# Recognition of a strand edge on ferrous ion uptake protein A

An exposed β-strand edge offers backbone hydrogen bonds that water already satisfies. A binder must replace that water while accommodating the side chains around it. On the target here, ferrous ion uptake protein A from Bacillota, those included hydrocarbon groups and charges of both signs. All structures and all shifts in binding were computational predictions, unconfirmed by experiment.

Target sequence: MTLAQATRGQRLLIAAIPDAAIRAQAIRFGIAEGAEVECYEKLPAGPIVIGRGKQEIAIGRRLAENIEVKPA

Starting minibinder, 84 residues: MNLEKKKEIVNKLRNLVQEMGGKNVSVIPNPDYDNMSPEEAFRDLYGMFKFLERALLRHGEISEEERREKREIAKKYYEEFKNQ

Predicted structure:
Amino acid sequence: MTLAQATRGQRLLIAAIPDAAIRAQAIRFGIAEGAEVECYEKLPAGPIVIGRGKQEIAIGRRLAENIEVKPA
Amino acid sequence: MNLEKKKEIVNKLRNLVQEMGGKNVSVIPNPDYDNMSPEEAFRDLYGMFKFLERALLRHGEISEEERREKREIAKKYYEEFKNQ
Repeated sequence: MTLAQATRGQRLLIAAIPDAAIRAQAIRFGIAEGAEVECYEKLPAGPIVIGRGKQEIAIGRRLAENIEVKPA
Repeated sequence: MNLEKKKEIVNKLRNLVQEMGGKNVSVIPNPDYDNMSPEEAFRDLYGMFKFLERALLRHGEISEEERREKREIAKKYYEEFKNQ
């Protein structure tokens, strides 16, 4: 499944980020293969909000569609 | 519909969102807003703005005064976008 398909409250493990440019961008925020995140909020047709530790990060929906996840 | 004016307003909102952020609050924008419709891009960026203002305030990383100033700017862009 993709991060864009996540539901509020779901804990997720980042499984893959196939696009190298997106992967490089995401790594700067600690979003890499093996990282655990929680879906905090999902706006209809808008960004996906995730939590990682004390940080809250809003991720553009098209970017989230290119991040593969699985249930943690 | 005036596509170029809508894209200009999208870019103004994008710049506002890029200026915002804090120690514990950030955004990772889409890499490719130029390949979205202006409506999709604006909706995405406005959602990021709404997240930023709430989260920054919750984390104590923006003053109420600065939040009000940013909100007025975003509201101006929203009105401009709707009037195109």

In the starting model, binder N24, S26 and I28, in and just before the first strand, paired with the backbone of target E56, A58 and G60. The following loop met target R62 and L63. The binder's second helix laid M48 and F51 against target P47 and V49, while its R54 and R58 formed salt bridges with target E41 and E56. Each step changed the incumbent, the best binder design so far.

## 1. S26N

S26N scored above the starting design and became the incumbent. Like serine, asparagine at this strand position lay against target F29 and paired with the backbone of E56 and A58. These unchanged contacts did not explain the gain.

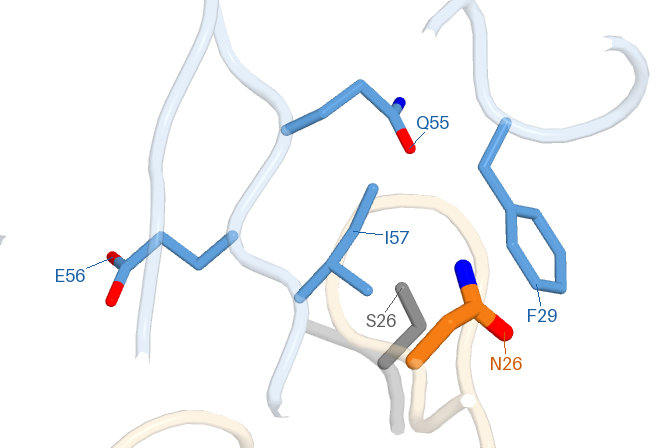
S26N, with the old side chain gray, the new one orange, and target F29, Q55, E56 and I57 blue. In every panel, a dashed line is a polar contact in that particular model; a bond that most other predictions lack is treated as absent in the text.

## 2. I28P

With I28P, the design scored far below the incumbent. Isoleucine had reached from the strand to target Q25, A26, F29, I57 and L63. Proline touched only F29 and I57, and the backbone bonds to target A58 and G60 disappeared. Lacking an amide hydrogen, proline probably damaged strand pairing as well as packing.

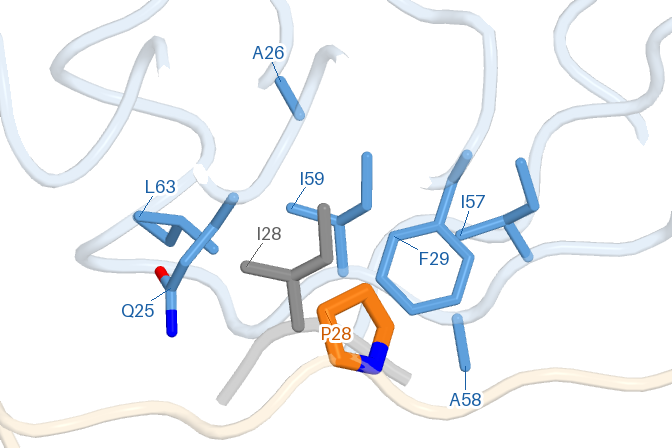
I28P beside target Q25, A26, F29, I57, A58 and L63.

## 3. M48S+F51L

M48S+F51L, both in the second helix, scored below the incumbent. Serine scarcely reached target P47, on which methionine had rested. Leucine kept target V49 but exchanged E56, I57 and A58 for E41, L43, P47 and I48. The smaller side chains may have covered the sheet less well, though their effects were not separated.

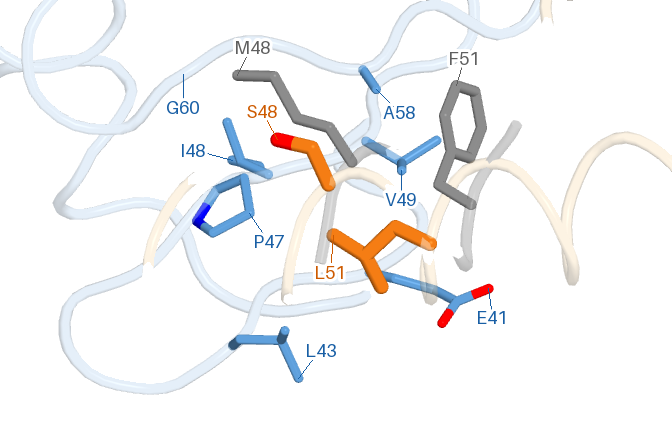
M48S+F51L near target E41, L43, P47, V49 and A58.

## 4. N30D+H59Q

The pair N30D+H59Q scored above the incumbent and was carried forward. In the loop, aspartate kept asparagine's hydrogen bonds to the backbone of target R62 and L63 and added packing against L63. On the helix, glutamine preserved the bond to target E56 and gained one to the K54 backbone. A carboxylate plausibly suited the start of an arginine-bearing target helix, but either change could have supplied the gain.

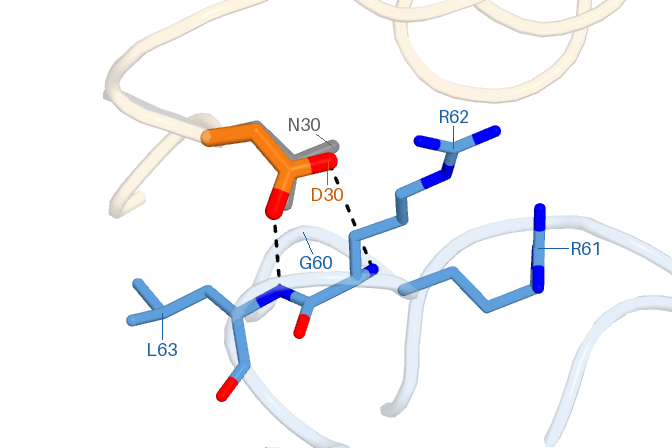
N30D beside target G60, R61, R62 and L63.

## 5. N35S+D44E+I62M

Together, N35S+D44E+I62M scored below the incumbent. Loop position 35 still bonded to target R62, though no longer through its own backbone. Glutamate at helix position 44 retained the contacts with target G60 and R61, and binder position 62 had no stable partner before or after. Binder I28 lost packing with target I22, A26 and I59, a possible cost that could not be assigned to one change.

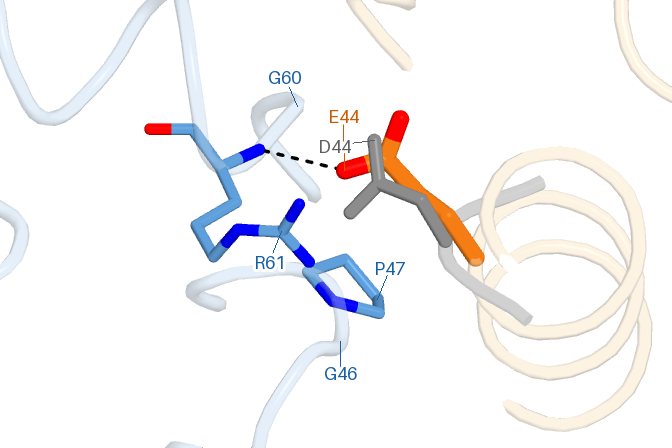
D44E near target G46, P47, G60 and R61.

## 6. M48F

M48F scored far below the incumbent. The ring kept methionine's contact with target P47 and added A58, I59 and G60. Elsewhere, binder I28 lost target I59, binder N35 lost its bond to target R62, and binder R43 left target A45. In this background, accommodating the ring may have disturbed the rest of the interface.

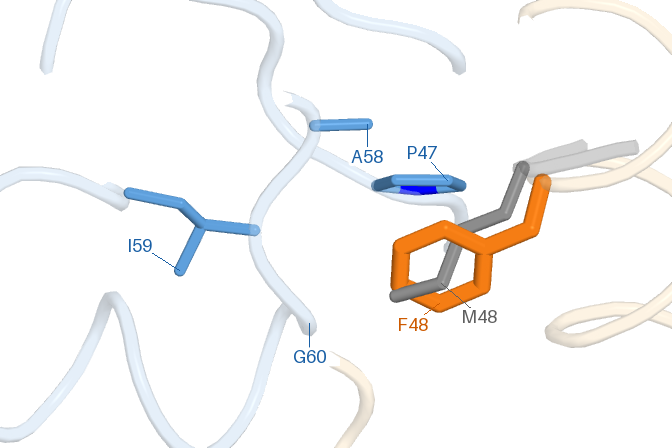
M48F against target P47, A58, I59 and G60.

## 7. N24Y+Q59D

The N24Y+Q59D variant scored far below the incumbent. Binder N24 had touched target K54, bonded to Q55 and paired with the E56 backbone, while binder Q59 had bonded to target K54 and E56. The variant could not be placed reliably, so crowding by tyrosine and repulsion between aspartate and target E56 remained conjectures.

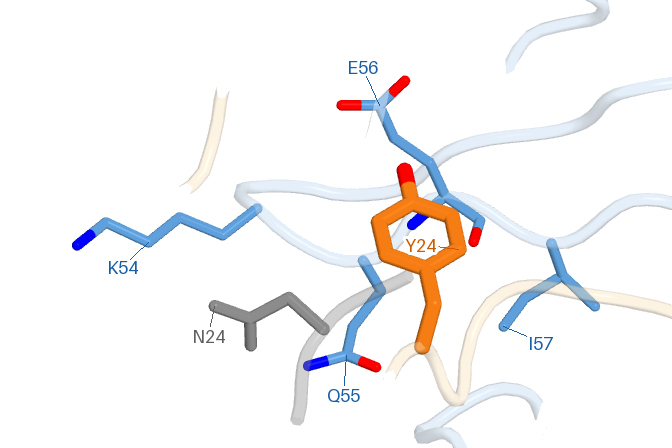
N24Y, laid onto the earlier design's pose, beside target K54, Q55, E56 and I57.

## 8. Q59R

Q59R scored below the incumbent. Arginine kept the bond to the target K54 backbone and turned the hydrogen bond with E56 into a salt bridge, while binder I28 lost target I22 and Q25. Binder R58 had paired with that glutamate from the start, so a second positive charge may have had little to add.

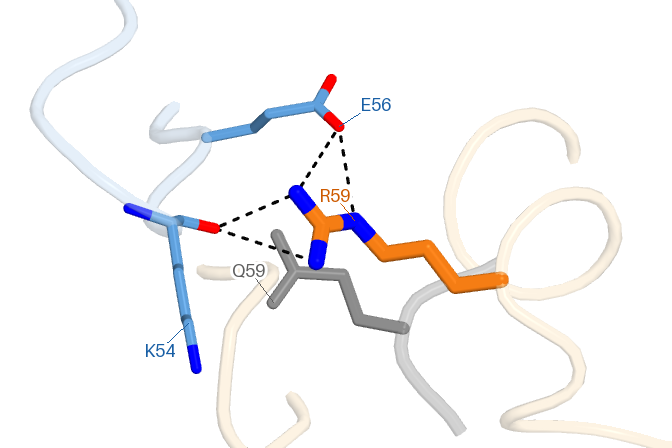
Q59R with target K54 and E56.

## 9. K23R+I28L+D44P

Combining K23R+I28L+D44P gave a design that scored far below the incumbent. Loop residue K23 had only grazed target Q55, whereas binder I28 had packed extensively and binder D44 had bonded to the target R61 backbone. No dependable model of the new complex emerged. Proline might have distorted the helix, or leucine fitted poorly, but neither was isolated.

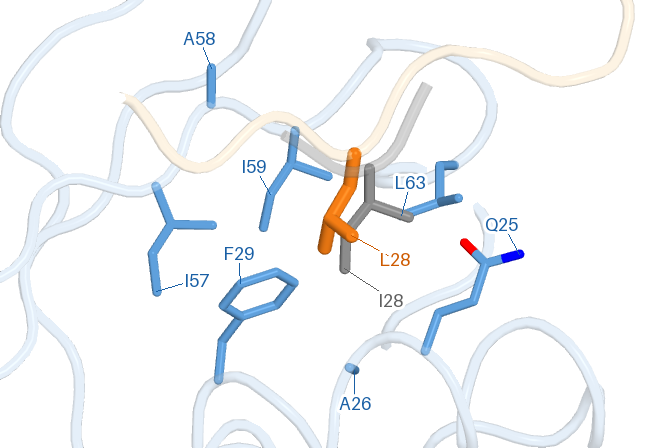
I28L among target Q25, A26, F29, I57, I59 and L63.

## 10. N26W+R43M

N26W+R43M scored below the incumbent. Despite its size, tryptophan found no partners beyond asparagine's: target F29 and the backbone of E56 and A58. On the helix, methionine only brushed target A45, where arginine had packed, and G46. Binder I28 also lost target I22, A26 and I59, suggesting a looser fit overall.

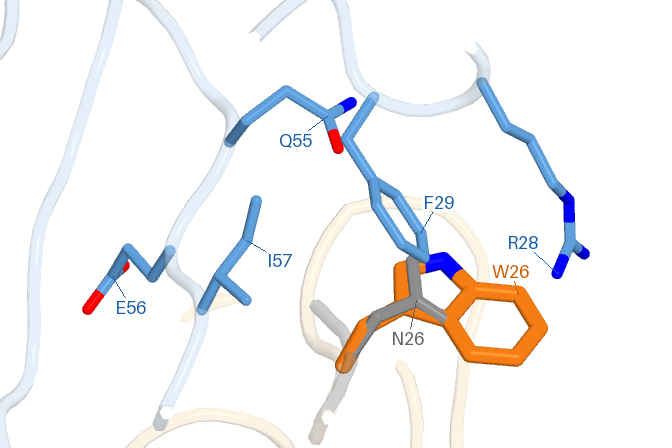
N26W near target R28, F29, Q55, E56 and I57.

## 11. D30Y

On its own, D30Y scored below the incumbent. Tyrosine still lay against target R62 and L63 but gave up the hydrogen bonds to their backbone and the contact with G60. Binder N35 lost its bond to target R62 too. Aromatic packing seemed a poor substitute for a compact polar group here.

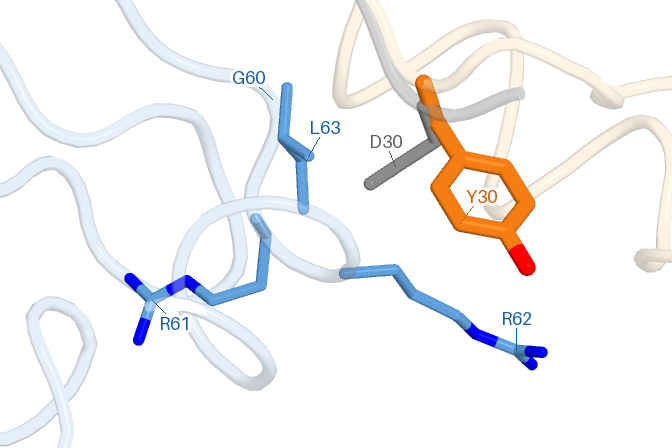
D30Y beside target G60, R61, R62 and L63.

## 12. D30Y+F51E+A55N

D30Y+F51E+A55N scored far below the incumbent. Binder F51 had covered target V49, E56, I57 and A58, and binder A55 had just reached E56. The new arrangement was too uncertain to interpret. Since D30Y alone had cost less, the helix changes probably contributed, perhaps by putting a charge on a largely nonpolar surface flanked by target E41 and E56.

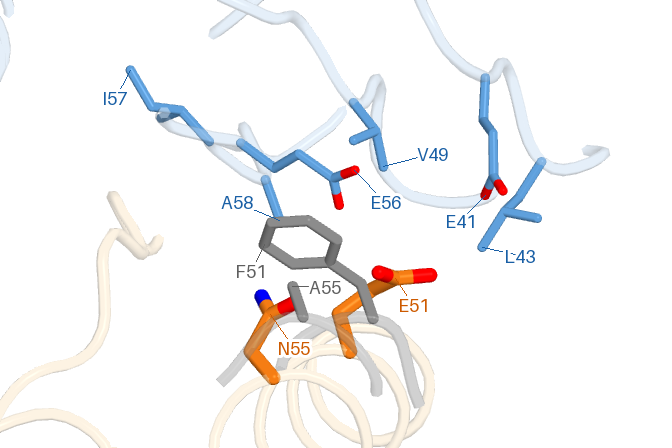
F51E+A55N near target E41, L43, V49, E56 and A58.

## 13. P29M+D44E+M48F

P29M+D44E+M48F scored above the incumbent and replaced it. Loop position 29 stayed at the fringe of target L63. Binder E44 moved its packing from target G60 to P47 and kept the R61 backbone bond, while F48 covered the same target residues as in step 6. Binder D30 traded its packing on target R62 and its bond to that backbone for a salt bridge. Binder D32 gained a backbone bond to the same arginine, and binder F51 reached target L43.

M48F had lost alone, and D44E in other company. The benefit therefore appeared to depend on the combination, possibly because removing proline let the loop adjust.

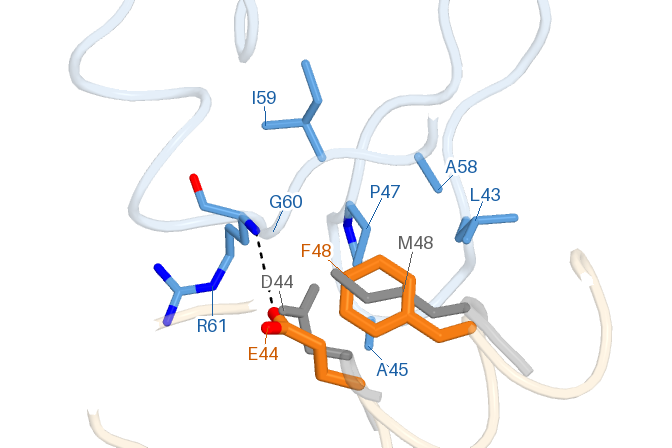
D44E+M48F near target P47, A58, I59, G60 and R61.

## 14. V25E+V27I

The strand changes V25E+V27I scored far below the incumbent. Both positions remained marginal: 25 moved from target E56 toward R28 and F29, and 27 stayed near F29 and A58. Binder N24, however, lost its contacts with target K54, Q55 and E56, suggesting that this end of the strand pairing had frayed.

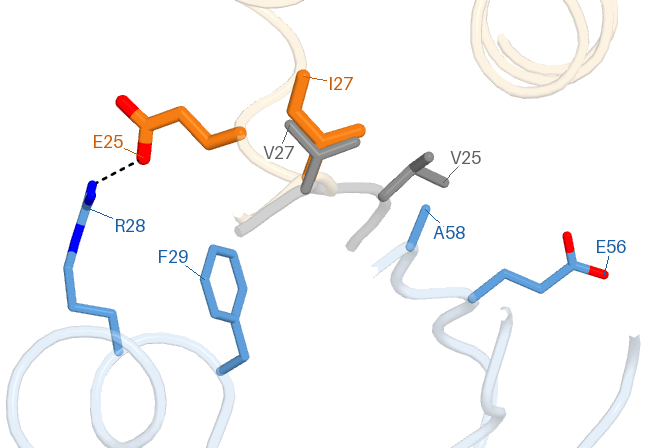
V25E+V27I near target R28, F29, E56 and A58.

## 15. V27L+E44Q+Q59M

A design bearing V27L+E44Q+Q59M scored far below the incumbent. Leucine, like valine, hardly met the target. Binder Q44 lost the bond to the target R61 backbone, and M59 made neither of glutamine's bonds to target K54 and E56. The salt bridge from binder D30 to target R62 also vanished. These polar losses together were a likely cause.

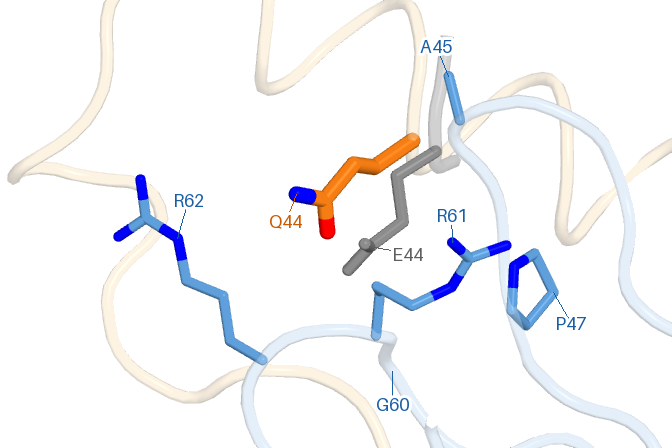
E44Q near target A45, P47, R61 and R62.

## 16. I28M

I28M scored about level with the incumbent, which was retained. Methionine preserved the backbone bonds to target A58 and G60 and the packing on Q25, F29, I57 and I59, exchanging I22 and A26 for L63. The site apparently tolerated another hydrophobic shape when pairing survived.

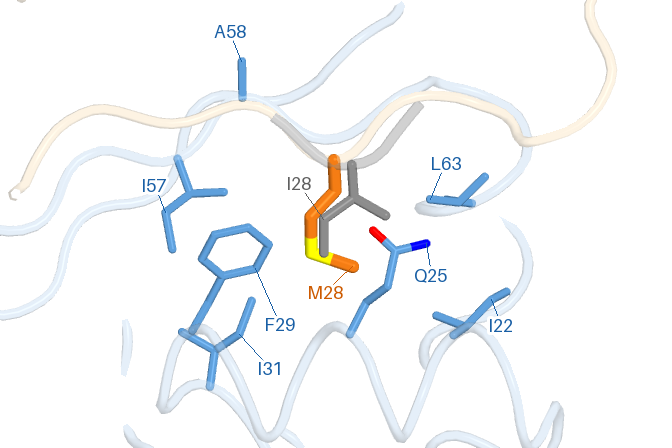
I28M among target I22, Q25, F29, I57 and L63.

## The resulting design and the site's preferences

The best design came from step 13 and carried S26N+P29M+N30D+D44E+M48F+H59Q. It scored far above the start in predicted binding, with a confidently modelled interface.

Final sequence: MNLEKKKEIVNKLRNLVQEMGGKNVNVIMDPDYDNMSPEEAFRELYGFFKFLERALLRQGEISEEERREKREIAKKYYEEFKNQ

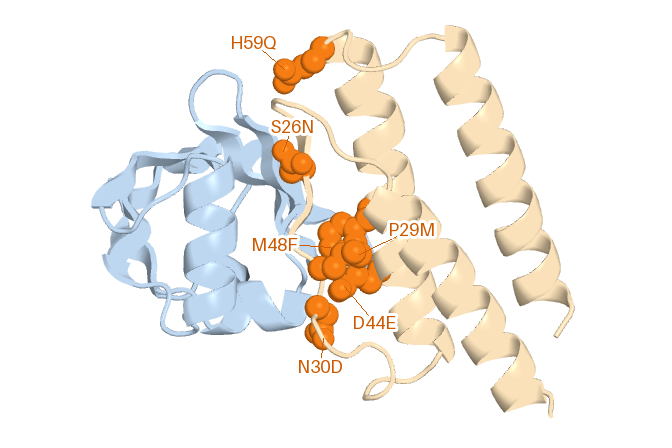
The final complex, with the target pale blue, the binder pale orange and side chains differing from the start as orange spheres.

The predictions favored backbone pairing from binder positions 24, 26 and 28 to target E56, A58 and G60, with asparagine at 24 and 26 and isoleucine or methionine at 28. A small polar residue at binder 30, aspartate in the best design, suited target R62. On the binder helix, they favored phenylalanine at 51 and a large hydrophobe at 48, although phenylalanine there succeeded only alongside P29M+D44E. Around this core, an acid at binder 44 and glutamine at 59 supplied hydrogen bonds, and the unvaried R54 and R58 paired with target E41 and E56.

Among single binder changes, the predictions disfavored proline at 28, tyrosine at 30 and arginine at 59. Combined changes argued less directly against shrinking 48 and 51, charging 51, putting bulky aromatics at 24 or 26, removing the hydrogen bonds at 44 and 59, or replacing the valines at 25 and 27.